# Nanobody design against a cold-shock protein

The target, a cold-shock protein from Pseudomonadota: MFAGIEPEPVIEEEPVDQQPQSDKPVGANNGVVKWFSTDKGYGFIQDDDGSEVFVHFRSIVGEGRRILREGQNVTFDVVTSDKGPQADNVRGA

The starting nanobody (both chains numbered sequentially): EVQLVESGGGLVQPGGSLRLSCAASGRNGYAQVMAWFRQAPGQEREFVAGIFNFIDELLYADSVRGRFTNSRDNSKNTLYLQMNSLRAEDTAVYYCAAAQNVKPGGYFLASEYSYWGQGTLVTVSS

Predicted complex (target, then binder):
Amino acid sequence: MFAGIEPEPVIEEEPVDQQPQSDKPVGANNGVVKWFSTDKGYGFIQDDDGSEVFVHFRSIVGEGRRILREGQNVTFDVVTSDKGPQADNVRGA
Amino acid sequence: EVQLVESGGGLVQPGGSLRLSCAASGRNGYAQVMAWFRQAPGQEREFVAGIFNFIDELLYADSVRGRFTNSRDNSKNTLYLQMNSLRAEDTAVYYCAAAQNVKPGGYFLASEYSYWGQGTLVTVSS
Repeated sequence: MFAGIEPEPVIEEEPVDQQPQSDKPVGANNGVVKWFSTDKGYGFIQDDDGSEVFVHFRSIVGEGRRILREGQNVTFDVVTSDKGPQADNVRGA
Repeated sequence: EVQLVESGGGLVQPGGSLRLSCAASGRNGYAQVMAWFRQAPGQEREFVAGIFNFIDELLYADSVRGRFTNSRDNSKNTLYLQMNSLRAEDTAVYYCAAAQNVKPGGYFLASEYSYWGQGTLVTVSS
């Protein structure tokens, strides 16, 4: 089912999975932020491979304002979920 | 790509109810927003109700708020529109639509949606 009222599906690490870490290796994917809503805390990244990937602010590395700007170069990992691919470990490049 | 199949349209009296279904199928990367639009003769398509998939936000046009309820069956990839207290002005062809990504302020614009069903006619008449 595509749709449900579920928070943050992309970073829900199970006990066996590795926990989120601020010092993870730089992600293997490169892309450019297509848009990001600071009010809603999410947006989309245009991956260099042509695909578009959802990004939630909780997937952005850092402790301050976790926001992105349209046109910003980023690195990230892609996590597959029931709702489709999502970005994780997102850093400004 | 995404395929959308609507069902549930028909003729109903004012004050009646009808439930539309939209079965979605397709590849990973399926739509970030699923929505219902409607189009009456001589009018533009207008947004009715929708859901932003990743954040599960339900959205309604003011004209249907409180009368229509959007819901979803995750196990069947099916979006439902329960339409209650129907009025003559609800008469329209109802379309299920999907978009890969849409800015929050753009979800009610038909031009933002890349995938459309065939439409199902709802007629509210005595």

All structures and binding effects described here were computed rather than measured.

Round 1. The changes Q32A, N53I and K103R were predicted to stabilize the complex. In CDR3, R103 kept lysine's packing on target W35 and added a salt bridge to E70, plausibly through arginine's longer reach. A32 in CDR1 still lay against target F44, and I53 in CDR2 preserved both packing and a backbone hydrogen bond with target K83. The binder also shifted, and its F52 drew back from target Y42, so no single change could take the credit. This design became the incumbent.

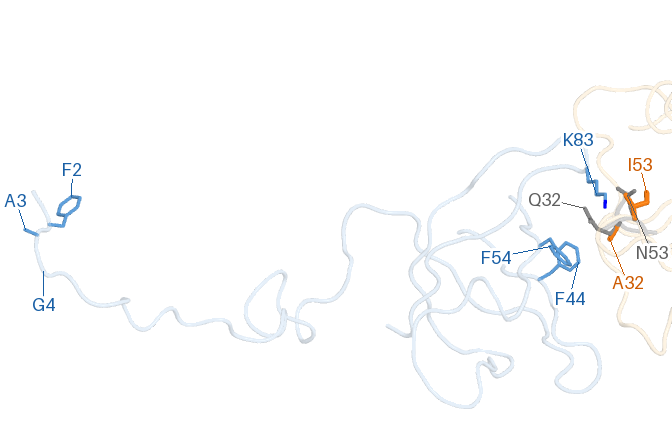
N53I and Q32A with target residues including F44, F54 and K83; old side chains are gray, new ones orange and the target's blue. Dashes in these pictures mark polar contacts in a single prediction; the description keeps to bonds found in a majority of the models.

Round 2. Judged against the incumbent, Y30A, E57Q and N101D diminished predicted binding. No reliable placement emerged, leaving only the old contacts to reason from. Binder Y30 had covered target K83, G84 and P85, E57 had paired with target K40, and N101 had hydrogen-bonded to target W35 and E52. Removing a ring, neutralizing a salt-bridge partner and placing an acid beside E52 could each have hurt.

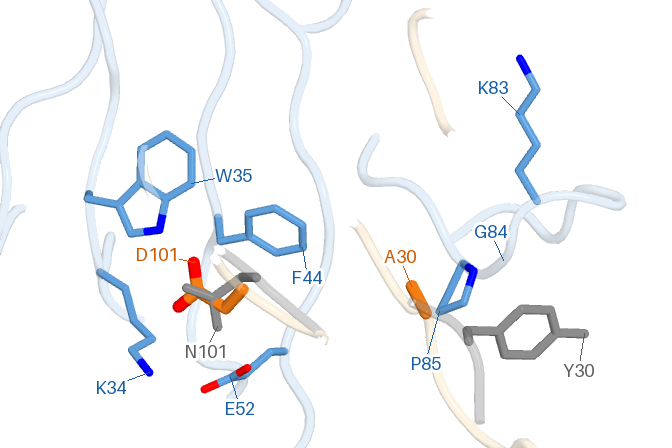
N101D and Y30A, laid onto the earlier pose, with target W35, E52 and K83 to P85.

Round 3. The binder received Y30H, F52I and P104G, and its predicted binding was impaired. H30 retained tyrosine's packing and added a hydrogen bond to the target's G84 backbone, while I52, like phenylalanine, only grazed target Y42. The clearest loss was in CDR3, where P104 had rested against target W35, S37, K40 and Y42 and glycine made no lasting contact. Losing proline's surface and stiffness probably outweighed the gains, which included binder N74 meeting target K83.

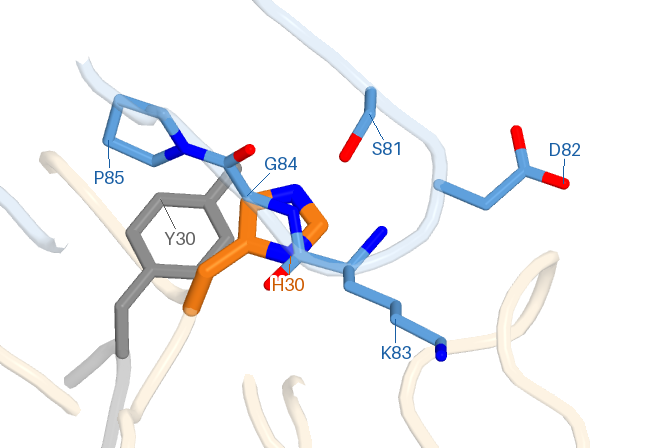
Y30H beside target K83, G84 and P85.

Round 4. With F54L, I55L and D56L, the prediction was a large regression from the incumbent, and the binder could not be placed with confidence. In CDR2, F54 had nestled among the target's F44, F54, K83, G84 and Q86, I55 had touched target Y42, and D56 had formed a salt bridge with target K83. Leucine offers neither a flat ring nor a charge, suggesting that greasiness alone could not satisfy this patch.

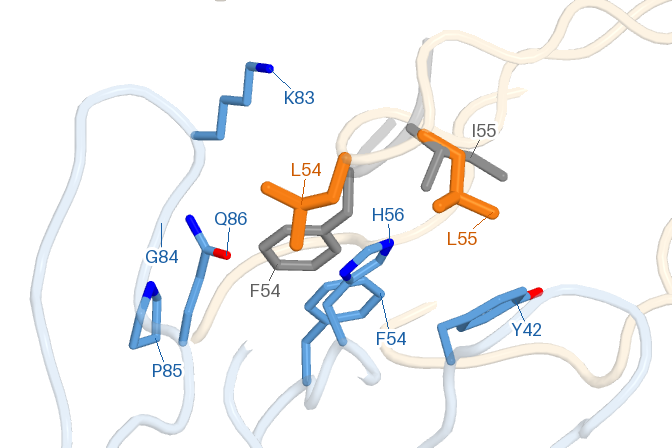
F54L and I55L with target Y42, F54, K83 and Q86.

Round 5. Relative to the incumbent, D56E, R103G and P104L greatly weakened the modelled association. No dependable pose was found. D56E conserved the charge facing target K83, albeit on a longer side chain. Glycine, however, could supply neither R103's packing on target W35 nor its bridge to E70, and leucine removed the neighboring proline's constraint, so the CDR3 changes seemed the likelier culprits.

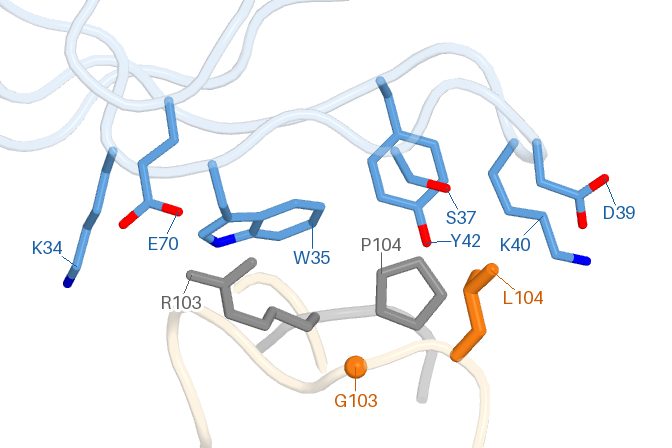
P104L and R103G with target W35, S37, K40, Y42 and E70.

Round 6. I53L and R103K were predicted to make a poorer binder than the incumbent. L53 held the backbone hydrogen bond to target K83 but stopped packing against it. K103 stayed on target W35 without bridging to E70, and binder P104 lost target S37. These conservative swaps suggested that shape and reach mattered beyond hydrophobicity and charge, though their effects could not be separated.

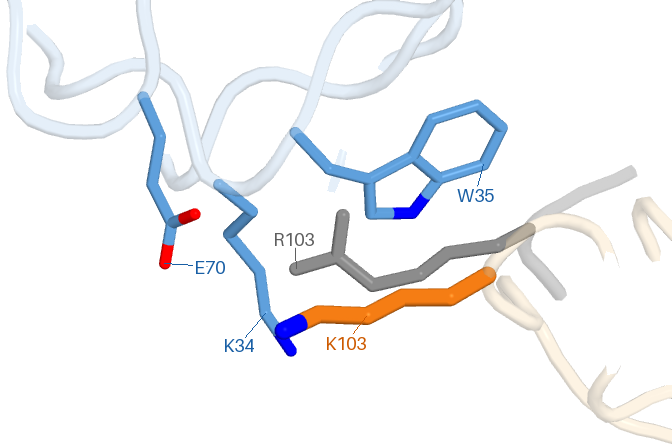
R103K with target K34, W35 and E70.

Round 7. Y30L and P104F destabilized the predicted complex. L30 made none of tyrosine's steady contacts with target K83 to P85, and F104 kept only K40 from proline's set of target partners. Binder I53 also lost its backbone hydrogen bond to target K83. Despite its size, phenylalanine apparently fitted this surface less well than compact proline.

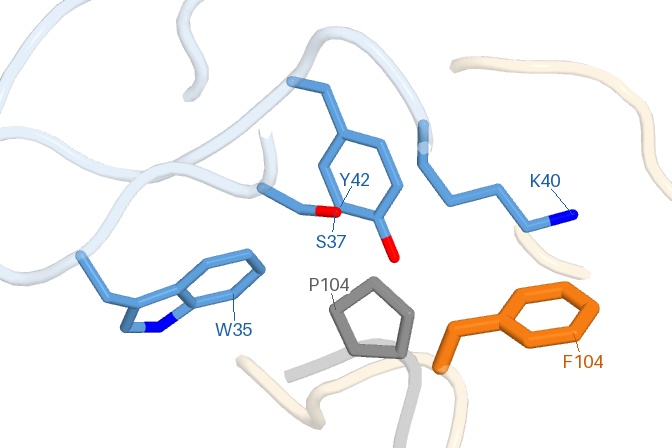
P104F with target W35, S37, K40 and Y42.

Round 8. Judged against the incumbent, A32S and F52Y conferred improved predicted binding. Each added a hydroxyl without changing partners: S32 lay on target F44, and Y52 still only brushed target Y42. Binder F54 picked up target P85, while I53 lost its backbone bond to target K83. These contacts did not clearly explain the gain. Both changes were carried forward.

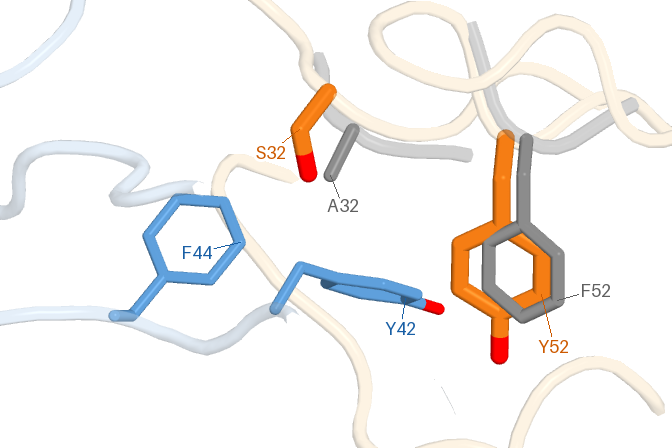
A32S and F52Y with target Y42 and F44.

Round 9. The binder was changed by V33I and N101S, and what followed was an impairment of computed binding. Position 33 in CDR1 made no steady target contact with either side chain. S101 gave up asparagine's hydrogen bond to target W35 but packed against it, gained a bond to K34, and kept E52 and F44. The contacts left the decline unexplained, although the bulkier I33 might have disturbed its own loop.

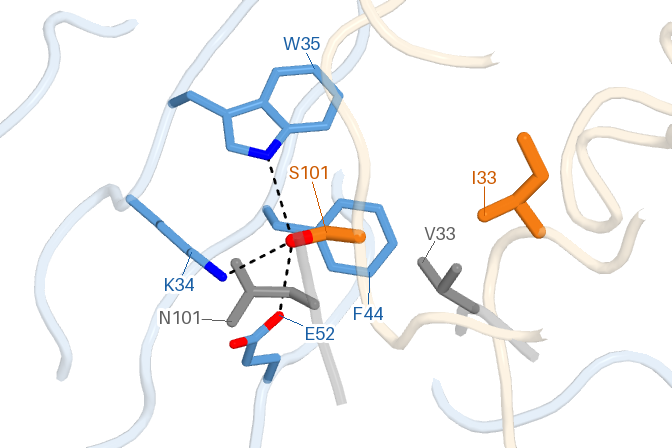
N101S and V33I with target K34, W35, F44 and E52.

Round 10. With A99G, N101S and L109Y, the prediction was an improvement on the incumbent. S101 again hydrogen-bonded to target K34 and E52 and packed on F44, now also making a backbone hydrogen bond with W35. Binder F54 gained target F44 and released P85. CDR3 positions 99 and 109 had no steady target contact before or after, but may have helped the loop seat the serine, which had fared differently in round 9. All three changes entered the incumbent.

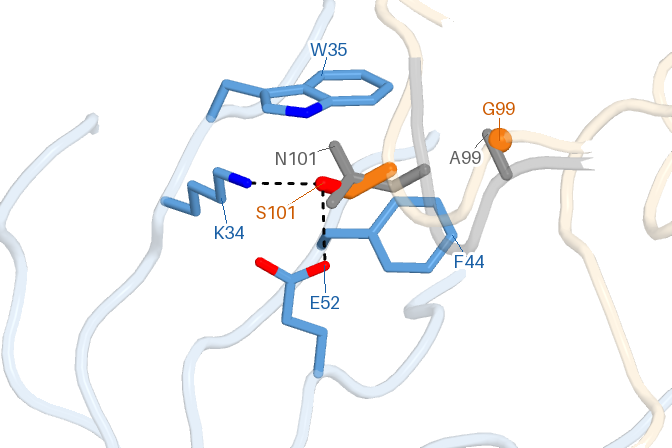
N101S and A99G with target K34, W35, F44 and E52.

Round 11. Relative to the incumbent, S32G, S101E and R103G sharply weakened the predicted association. The model gave no trustworthy placement. The glycines removed side chains that had contacted target F44, W35 and E70, while glutamate put a negative charge where serine had bonded to target E52. Repulsion was plausible, as with N101D, but neither acid was tested alone.

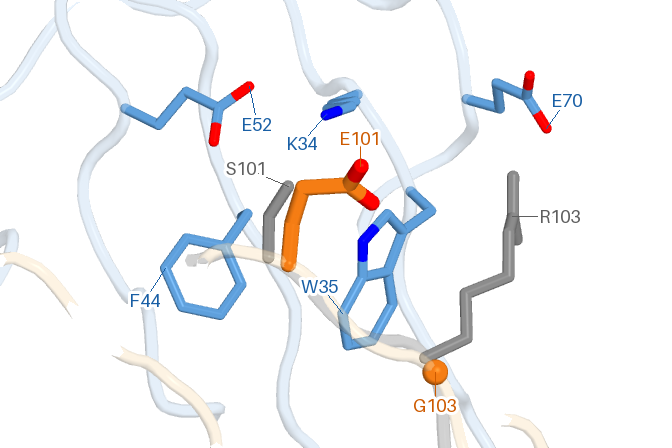
S101E and R103G, laid onto the earlier pose, with target K34, W35, E52 and E70.

Round 12. Y30F, I55V and S101N were predicted to leave a much poorer binder. F30 lost tyrosine's hold on target G84 and P85, hinting that the hydroxyl helped position the ring. The smaller V55 kept target Y42 but no longer reached target F54. N101 retained target W35, F44 and E52 but lacked serine's bond to K34. Contacts had thinned in all three loops.

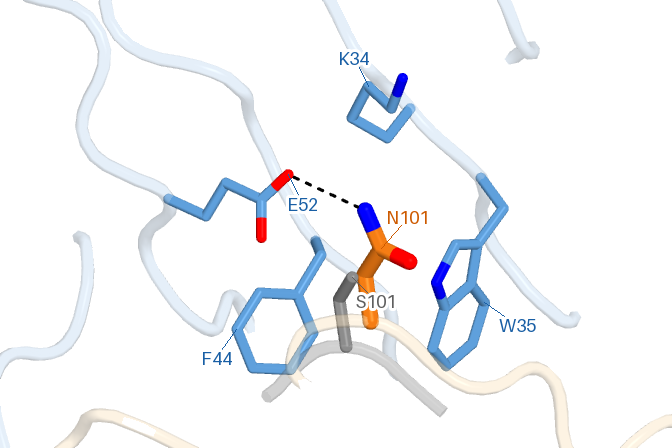
S101N with target K34, W35, F44 and E52.

Round 13. Y30F, I55F and S101N strongly destabilized the modelled complex. F30 again lost steady contact, and N101 again missed target K34. F55 kept target Y42 and F54 and reached H56, but the binder's own F54 lost target F44 and G84, perhaps crowded by its new neighbor. Similar setbacks with a smaller and a larger residue at 55 cast suspicion on the two shared changes.

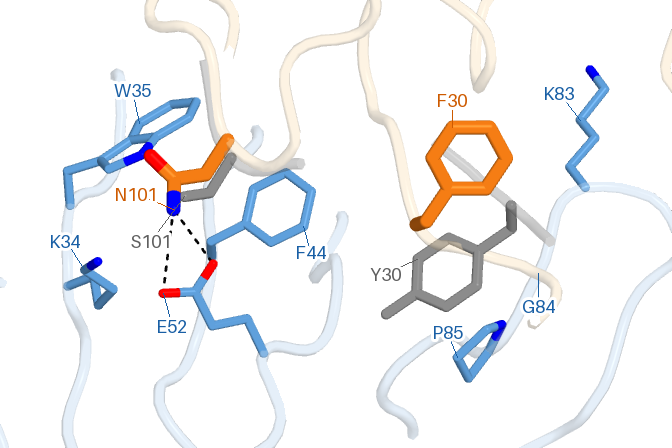
S101N and Y30F with target K34, W35, E52, G84 and P85.

Round 14. Judged against the incumbent, Y30H, F54R and S101N severely diminished predicted binding. The binder found no convincing pose. H30 and N101 had each appeared in well-defined complexes, which pointed toward F54R. It exchanged a ring lying against the target's F44 and F54 for a flexible positive side chain near target K83, probably an unfavorable pairing.

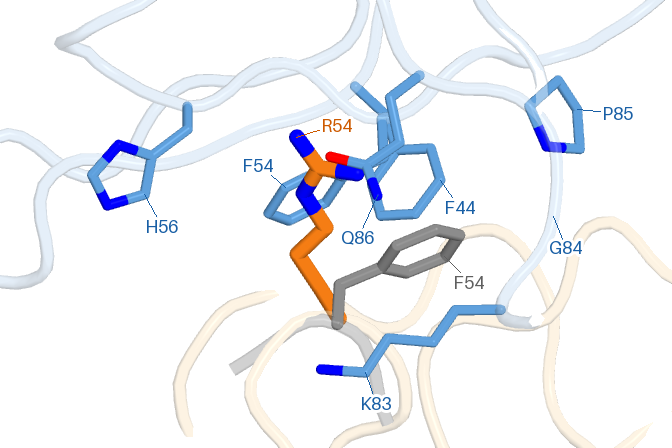
F54R, laid onto the earlier pose, with target F44, F54, K83 and Q86.

Round 15. The binder received Y52G, S101N and F108Y, and its predicted binding was heavily impaired. G52 lost tyrosine's faint touch on target Y42, CDR3 position 108 remained without steady contact, and N101 once more lacked the bond to target K34. These modest losses hardly explained so large a drop. Possibly the ring at 52 had supported CDR2, or serine suited the altered CDR3 better than asparagine.

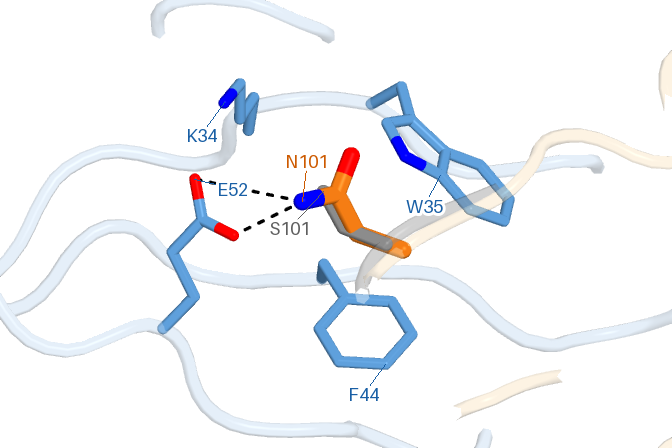
S101N with target K34, W35, F44 and E52.

Round 16. With S101G and R103D, the prediction was a steep regression from the incumbent. G101 made backbone hydrogen bonds with target W35 and E52 but lost K34 and F44. D103 still touched target W35, but its reversed charge could not pair with E70. Binder P104 also came away from target S37, K40 and Y42, suggesting that this whole stretch had loosened.

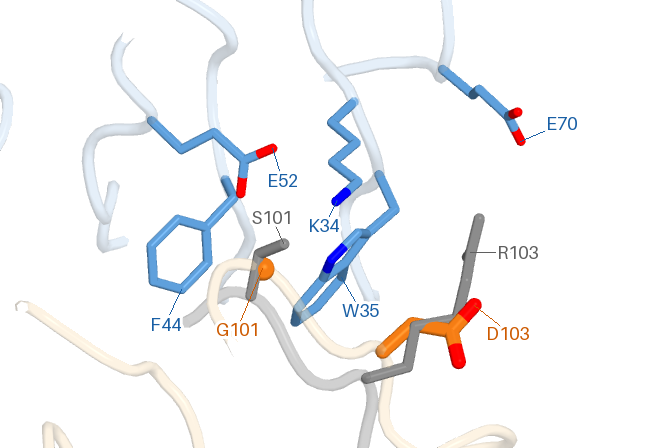
S101G and R103D with target K34, W35, F44, E52 and E70.

Round 17. Relative to the incumbent, S32Q, Y52S and P104F greatly weakened the computed association. Q32 still lay on target F44 and S52 still skimmed target Y42, but F104 retained only target K40, as in round 7. The pose shifted, with binder I55 leaving target F54 and S101 packing on target K34. Replacing the proline was again a likely contributor.

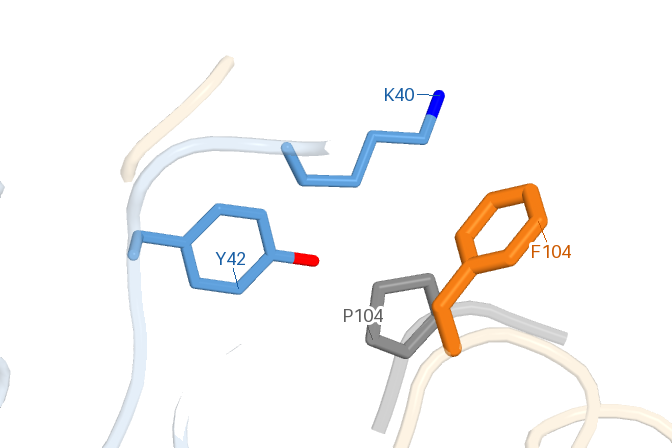
P104F with target K40 and Y42, the old binder laid onto the new pose.

The best design overall came from round 10 and differed from the start by Q32S, F52Y, N53I, A99G, N101S, K103R and L109Y. It was predicted to bind far better than the starting nanobody, with moderate confidence in the modelled interface.

Its sequence: EVQLVESGGGLVQPGGSLRLSCAASGRNGYASVMAWFRQAPGQEREFVAGIYIFIDELLYADSVRGRFTNSRDNSKNTLYLQMNSLRAEDTAVYYCAAGQSVRPGGYFYASEYSYWGQGTLVTVSS

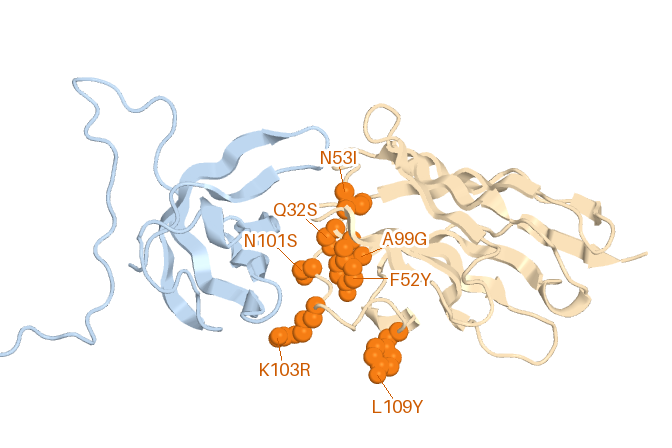
The final complex, with the target pale blue, the binder pale orange and side chains that differ from the start as orange spheres.

Because changes always came in groups, individual preferences remain inferences. The predictions favored close packing on the target's aromatic strand residues and its K83 loop. In CDR2, that meant an aromatic F54 against target F44, F54, K83, G84 and Q86, flanked by isoleucines at 53 on target K83 and at 55 on target Y42 and F54. The acids D56 and E57 paired with target K83 and K40. In CDR1, tyrosine at 30 covered target G84 and P85, and a small serine at 32 sat on target F44.

In CDR3, the predictions favored a small, neutral hydrogen-bonding residue at 101 facing target K34, W35 and E52, with serine preferred when accompanied by G99 and Y109. Arginine at 103 spanned target W35 and E70, and proline at 104 fitted against target W35, S37, K40 and Y42. They disfavored designs that put acids at 101 or 103, replaced Y30, R103 or P104, removed the rings at 52 or 54, or neutralized D56 or E57.